Client: A phenylalanine sits in a loop beside the helices of this site, between an asparagine and an aspartate. The protein is phage tail assembly chaperone G from Clostridium tagluense, possibly just one domain.

The target sequence is: MKITLDFITGKDTEGEDIVIQKTFIAKVKSRSVRDAMTLISEVNFDNLTPSDLDKVVSFVTDVYGNKFTVDELYDGLGADLFMSTLTESVEGIINGVSSRLDTFPKE

The starting nanobody, numbered sequentially like the target, is: QVQLQESGGGLVQPGGSLRLSCAASGDISDLVVMGWYRQSPGKQRELVATIGSKSSTFHVYSVKGRFTISRENAKNAWYLQMNSLKPEDTGVYYCHALFLDGSQSWGQGTQVTVSS

A model of the two together, with the target as the first chain:
Amino acid sequence: MKITLDFITGKDTEGEDIVIQKTFIAKVKSRSVRDAMTLISEVNFDNLTPSDLDKVVSFVTDVYGNKFTVDELYDGLGADLFMSTLTESVEGIINGVSSRLDTFPKE
Amino acid sequence: QVQLQESGGGLVQPGGSLRLSCAASGDISDLVVMGWYRQSPGKQRELVATIGSKSSTFHVYSVKGRFTISRENAKNAWYLQMNSLKPEDTGVYYCHALFLDGSQSWGQGTQVTVSS
Repeated sequence: MKITLDFITGKDTEGEDIVIQKTFIAKVKSRSVRDAMTLISEVNFDNLTPSDLDKVVSFVTDVYGNKFTVDELYDGLGADLFMSTLTESVEGIINGVSSRLDTFPKE
Repeated sequence: QVQLQESGGGLVQPGGSLRLSCAASGDISDLVVMGWYRQSPGKQRELVATIGSKSSTFHVYSVKGRFTISRENAKNAWYLQMNSLKPEDTGVYYCHALFLDGSQSWGQGTQVTVSS
């Protein structure tokens, strides 16, 4: 499972932000799936409060082994991609797509 | 053992609506999360939506605003209201239960076909 975040490293000669992208990889473990389902049982993703949003961001940060901070996650995604990226991260963990955890019956 | 049975699938035109139902039999006191999953032709089974024991909901981004998961505690029943259906929503839909001890139950699946 991967996430790509924008980091501001300075300003160019015109005063515009210099942005680099870093990609992080998480290895989805059975504990990550269990923790994601616990999060889903407690947090209403369809009507998030600010404190619940912090829980989601903290969970995703922890899944990536804290290789970036909560603030770096909040700042590294554009507002137009933020919720879709968080939602897809939780979805990917539950589906076990990256590890192919066979928690679902085959057809 | 908890057993799950889906119903409400069928054939519908693009833009149409369906309501899927999942009925549970047995002891659900330790149920943590109920979910709907789907398997489209040539793809692996994927999450669609979940509802937690406190009625907290999660919908995957591709269905958010079109699908609504809900529950009816008096009947041990869960629903997926599917509006604005698209051909890419075609697949077999399964209900799924996760329990406190990590055990899981799956339904048999109900076919949803969205075609003109």

Consultant: That is the target's F45, flanked by N44 and D46. All structures and binding effects here are computer predictions, not measurements. Each candidate is built on and compared with the incumbent, the best design so far.

Client: The binder's T57, in CDR2, hydrogen-bonds to the target's N44 and D46 and pairs backbones with F45. Might T57N be expected to bind more poorly?

Consultant: Yes, poorer binding is expected, and no reliable binding position emerges. Asparagine is polar too, but may not reproduce threonine's hydrogen-bond geometry.

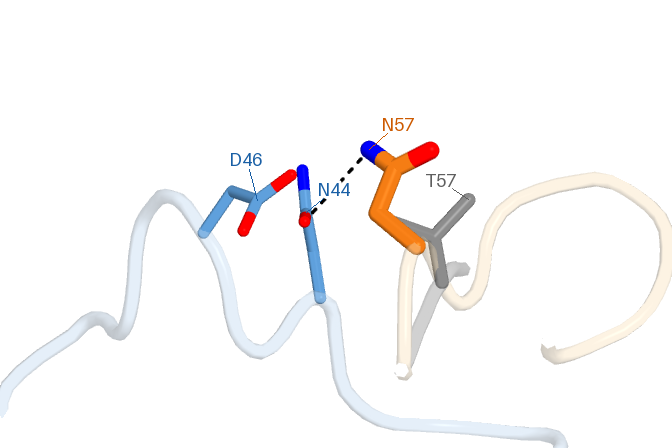
T57N beside the target's N44 and D46, with the old side chain gray, the new one orange and target residues blue. Each close-up shows one of several predicted models, with close polar atoms joined by dashes; some don't hold up in repeat predictions, and the text doesn't count them.

Client: The binder's G102, in CDR3, makes no lasting contact. Is G102R affinity-enhancing, affinity-reducing or neutral?

Consultant: Neutral, by prediction. The arginine rests against the target's R34, where repulsion between positive charges may cancel the added packing.

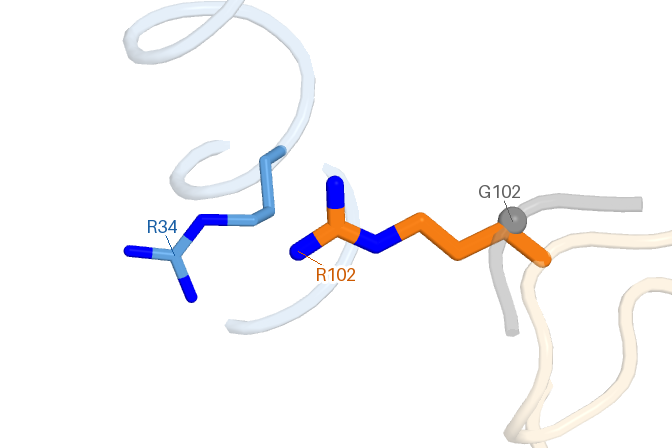
G102R with the target's R34.

Client: The binder's Q104, also in CDR3, has no regular partner. Would Q104T be preferred over the incumbent?

Consultant: No; neither is predicted to bind better. Threonine reaches the target's L101, apparently too small a gain to matter.

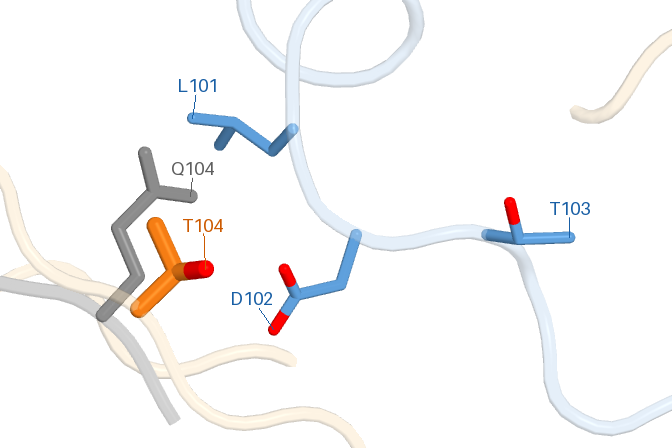
Q104T with the target's L101, D102 and T103.

Client: The binder's S53, in CDR2, grazes the target's S41. What does S53A do to binding?

Consultant: Nothing notable; modelled binding holds steady. The faint contact disappears, suggesting the hydroxyl contributes little in this design.

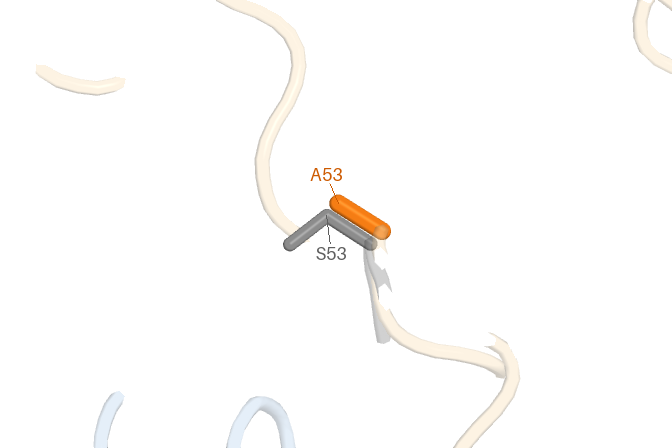
S53A, with no target residue near enough to draw.

Client: Would T57G, at the threonine bonded to the target's N44, F45 and D46, strengthen the grip?

Consultant: No, it greatly weakens the predicted grip, leaving no dependable docking arrangement. Glycine removes the side-chain hydrogen bonds and may loosen the paired backbone.

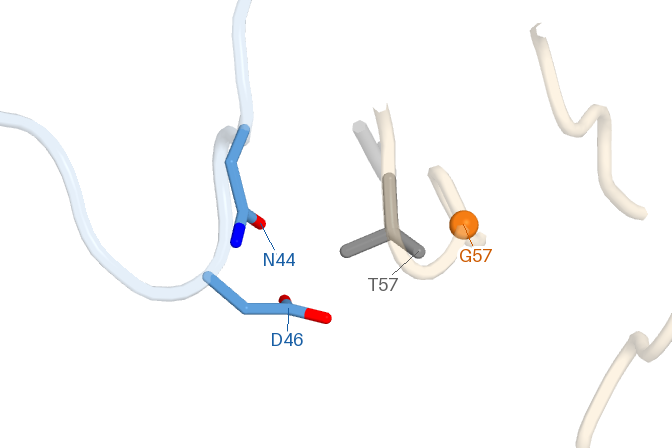
T57G with the target's N44 and D46.

Client: The binder's F58, in CDR2, lies against the target's I40, F45, T87, V90 and E91. Does F58M undermine the incumbent?

Consultant: No, it keeps pace in the prediction. Methionine retains I40, F45 and T87, while the binder's T57 and H59 gain backbone hydrogen bonds to the target's D46. A flexible hydrophobic side chain seems adequate for this largely nonpolar patch.

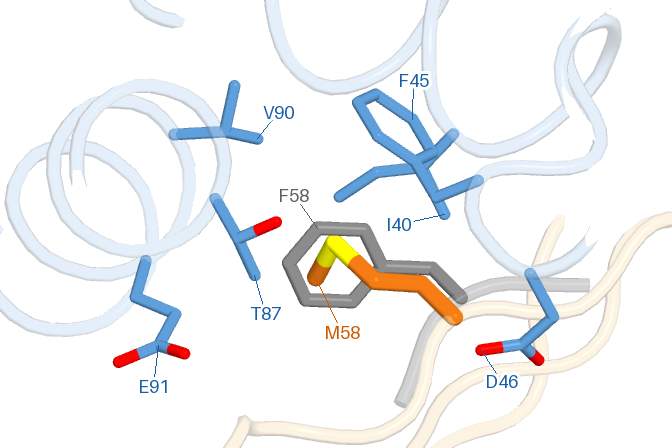
F58M among the target's I40, F45, D46, T87, V90 and E91.

Client: The binder's L98, in CDR3, leans on the target's M37. Might L98V bind more poorly?

Consultant: No; predicted binding is similar. The shorter valine loses M37, so that contact appears dispensable here.

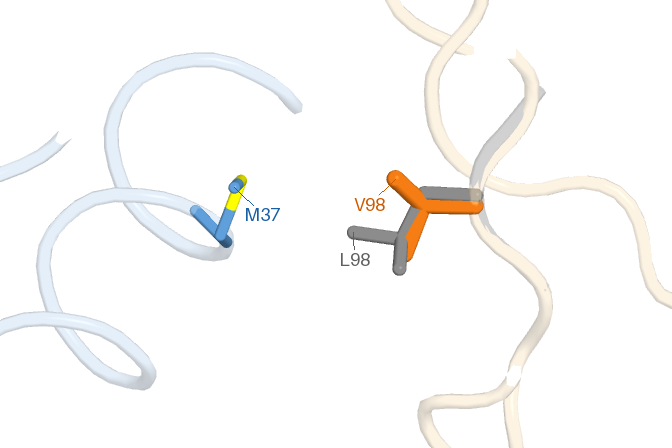
L98V with the target's M37.

Client: The binder's S56, in CDR2, hydrogen-bonds to the target's backbone at I40 and S41 and touches V43 and N44. How would you classify S56Q?

Consultant: Affinity-enhancing, as modelled, so it becomes the incumbent. Glutamine gives up the I40 bond, keeps the other contacts and also reaches the target's E42. Wider coverage with a polar anchor intact may explain the gain.

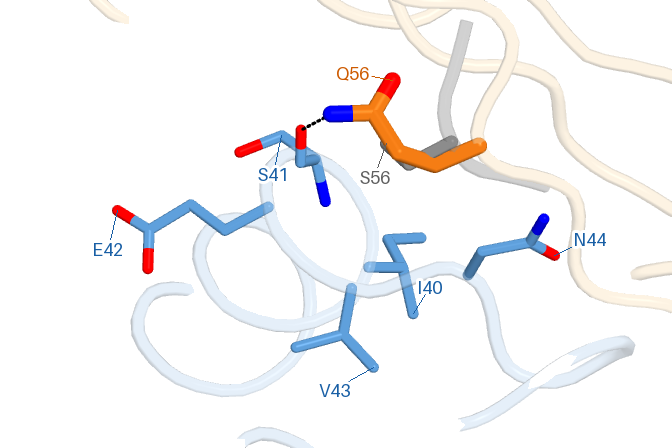
S56Q with the target's I40, S41, E42, V43 and N44.

Client: The binder's T57 still bonds to the target's N44, F45 and D46. Would T57E be preferred?

Consultant: No, the incumbent is predicted to bind far better, and the candidate finds no convincing fit. Glutamate is longer and would bring negative charge close to D46.

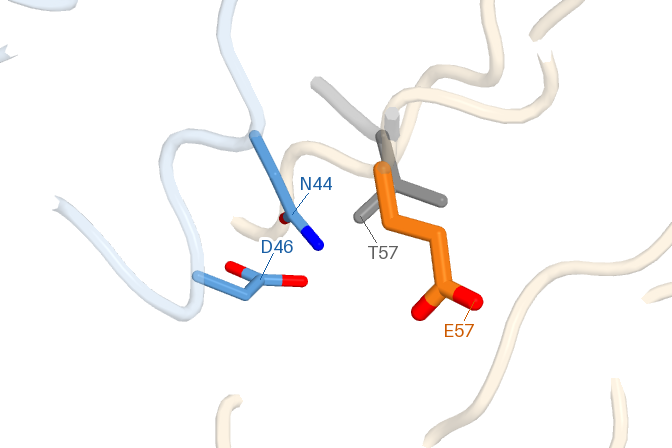
T57E with the target's N44 and D46.

Client: What does T57N do to those same loop contacts, and to binding, with the binder's Q56 present?

Consultant: It sharply weakens predicted binding, again without a trustworthy placement. The neighbouring glutamine apparently cannot make up for losing threonine.

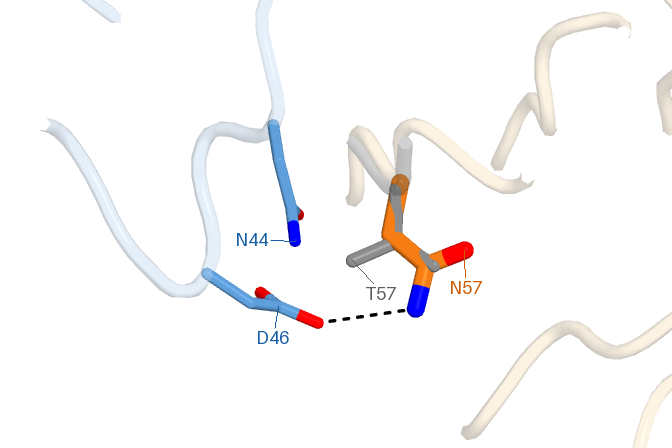
T57N in the Q56 design, with the target's N44 and D46.

Client: Consider S55T/T57K/F58L/L98I. The binder's S55, in CDR2, has no partner, T57 holds the target's loop, F58 covers the patch around F45, and L98 meets M37. Would this strengthen the grip?

Consultant: No, the modelled grip is much weaker, with no credible complex. T57K is a suspect, given the other replacements at that position, but its effect is not isolated.

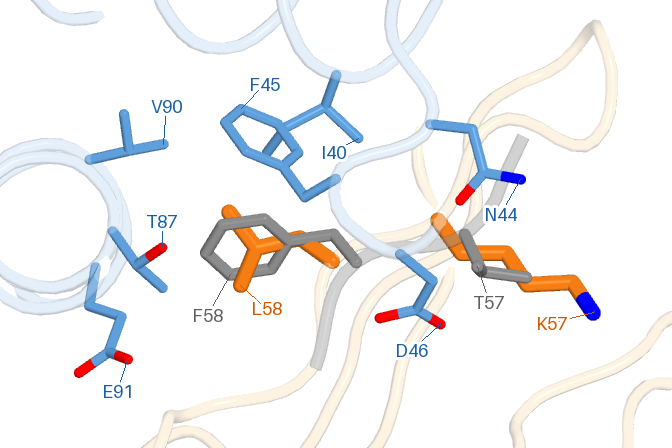
F58L and T57K with the target's I40, N44, F45, D46, T87, V90 and E91.

Client: Does L98I alone, at the leucine touching the target's M37, undermine the incumbent?

Consultant: Yes, predicted binding falls. Isoleucine still touches M37, and valine loses that contact harmlessly in the starting design, so the contacts do not explain this.

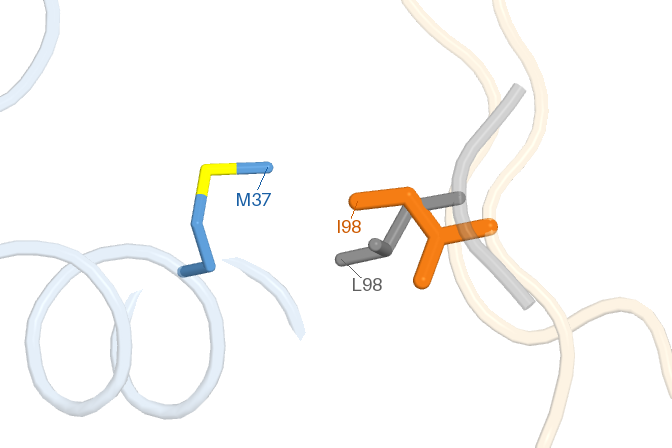
L98I with the target's M37.

Client: The binder's Q56 bonds to the backbone of the target's S41 and lies along E42, V43 and N44. Might Q56M bind more poorly?

Consultant: Yes, poorer binding is expected. Methionine covers the same stretch without the hydrogen bond, and the binder's V33 loses contact with S41. A polar link to that backbone seems more valuable than packing alone.

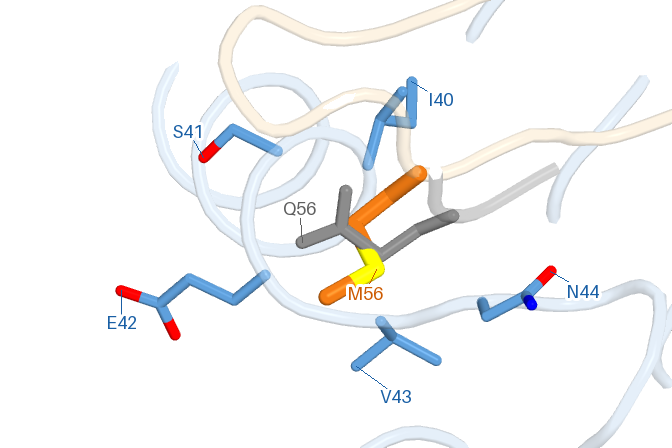
Q56M with the target's I40, S41, E42, V43 and N44.

Client: The binder's T50, in CDR2, sits against the target's I40. How would you classify T50V?

Consultant: Strongly affinity-reducing, by prediction. The similarly shaped valine still meets I40, though the binder's V33 loses the target's S41. The contacts hardly explain so large a drop; perhaps the hydroxyl supports the binder's own structure.

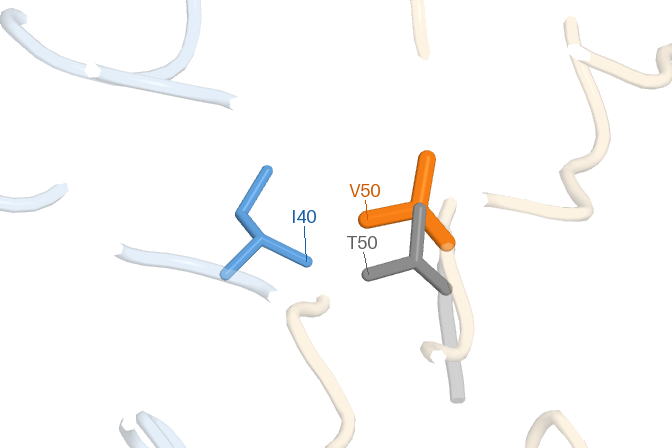
T50V with the target's I40.

Client: Would Q56G, at the glutamine bonded to the target's S41 and touching E42 through N44, be preferred?

Consultant: Yes, it is predicted to bind better and becomes the incumbent. Glycine bonds to S41 backbone to backbone, and the binder shifts. Its V32, V33 and L47 gain the target's M37, I40 and E91 respectively, while L47 loses its bond to N95 and T50 leaves I40. Glycine probably permits a different seating while keeping the link that methionine lacks.

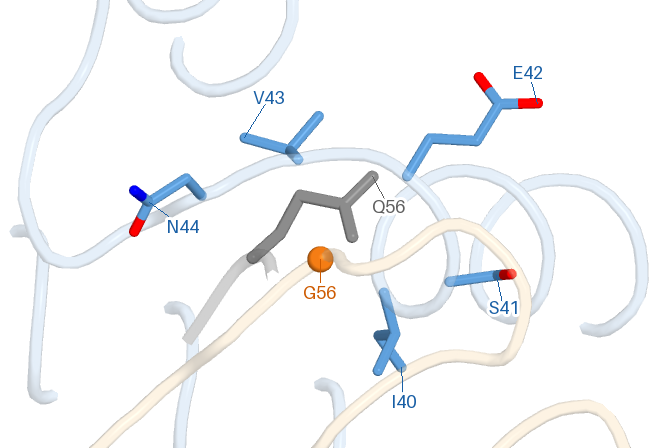
Q56G with the target's I40, S41, E42, V43 and N44.

Client: In this seating, the binder's V32 in CDR1 touches the target's M37. In CDR3, H96 brushes the target's S98, L98 meets M37 and L101, and Q104 bonds to S98 and touches L101. What does V32Y/H96K/L98Q/Q104D do?

Consultant: It greatly weakens predicted binding. Tyrosine keeps M37, adds S41 and bonds to the target's T38, but the binder's K96 and D104 have no partners, and Q98 only skims M37. Losing CDR3's hold on the target's S98 and L101 is a plausible cause, though no single replacement can be blamed.

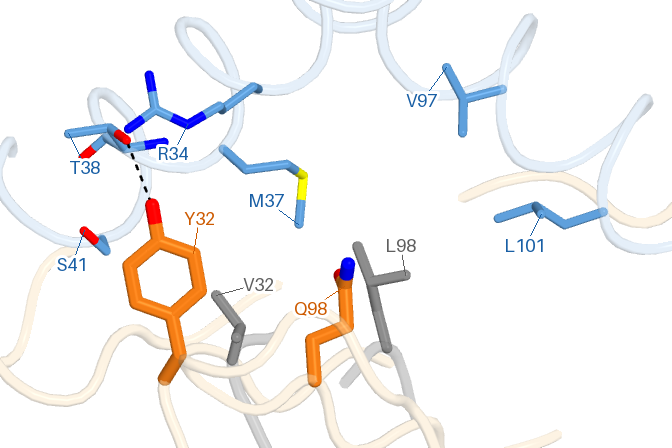
V32Y and L98Q with the target's R34, M37, T38, S41, V97 and L101.

Client: The binder's V32, H96 and L98 have those same contacts, and G102 just reaches the target's L101. Would V32A/H96A/L98Y/G102S strengthen the grip?

Consultant: No, the predicted grip is far weaker. The alanines contact little or nothing, tyrosine keeps M37 but loses L101, and serine grazes the target's R34. The binder's S53 and K54 also lose hydrogen bonds to the target's S41. These losses may add up, but cannot be separated.

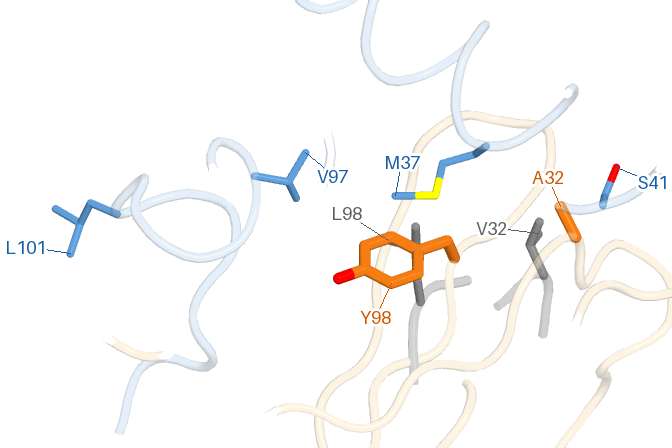
L98Y and V32A with the target's M37, S41, V97 and L101.

Client: The binder's V33, in CDR1, touches the target's I40. In CDR2, G52 brushes I40 and S41, and S55 brushes S41. L98 meets M37 and L101. Does V33I/G52S/S55G/L98I undermine the incumbent?

Consultant: No, it builds on it in the prediction and takes its place. The binder's I33 keeps I40, S52 bonds to the S41 backbone, G55 sits free, and I98 keeps only L101. The binder's S53 and K54 give up bonds to S41, but T57 and F58 gain backbone bonds to the target's loop. That closer pairing may help, though credit belongs to the set, especially as L98I alone lowers predicted binding in the Q56 design.

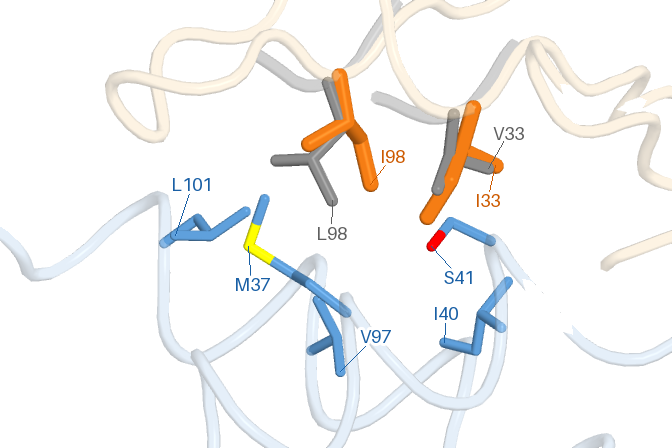
L98I and V33I with the target's M37, I40, S41, V97 and L101.

Client: The binder's D30, in CDR1, has no lasting target contact. Might D30S bind more poorly?

Consultant: No; binding is expected to be similar, and the incumbent stays. Serine finds no partner either, so the charge here seems unimportant.

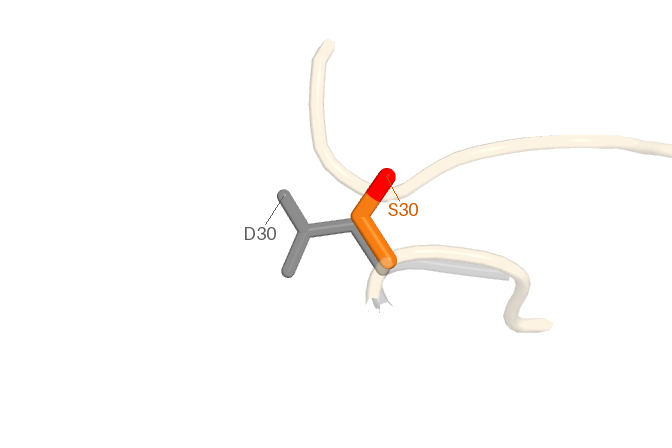
D30S, with no target residue within drawing range.

Client: Which design comes out best overall?

Consultant: V33I/G52S/S55G/S56G/L98I, which has a confidently modelled interface and is predicted to bind far better than the start.

Its sequence is: QVQLQESGGGLVQPGGSLRLSCAASGDISDLVIMGWYRQSPGKQRELVATISSKGGTFHVYSVKGRFTISRENAKNAWYLQMNSLKPEDTGVYYCHAIFLDGSQSWGQGTQVTVSS

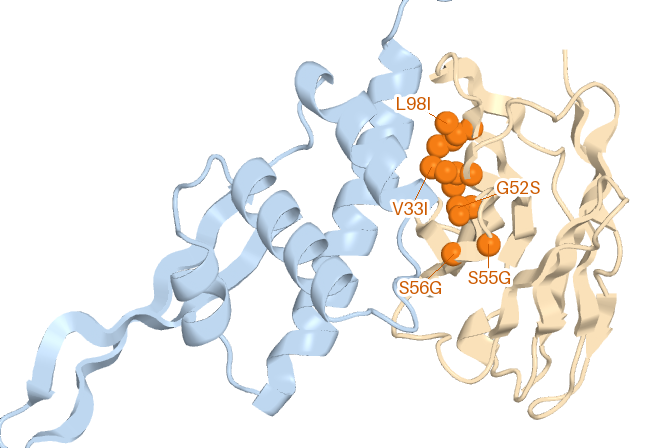
The final complex, with the target pale blue, the binder pale orange and side chains that differ from the start as orange spheres.

Client: What does this target want from a binder?

Consultant: The predictions favor a CDR2 paired with the target's N44–D46 loop, with threonine at binder position 57 and H59 also bonding to D46. Position 58 suits phenylalanine, or methionine in the starting design, against the target's F45 and nearby helix. Position 56 does best with glycine, then glutamine, both able to bond to the target's S41 backbone.

Around this core, the favored design sets the binder's S52 against the target's S41, K54 in a salt bridge with E42, I33 on I40, and L47 and T50 on I94. In CDR3, hydrophobic I98 meets the target's L101, while polar Q104 bonds to its S98 and D102. These supporting contacts are mostly untested individually in this seating.

The predictions argue against replacing the binder's T57, putting valine at 50 or methionine at 56, and making combined changes that pull CDR3 off the target's L101.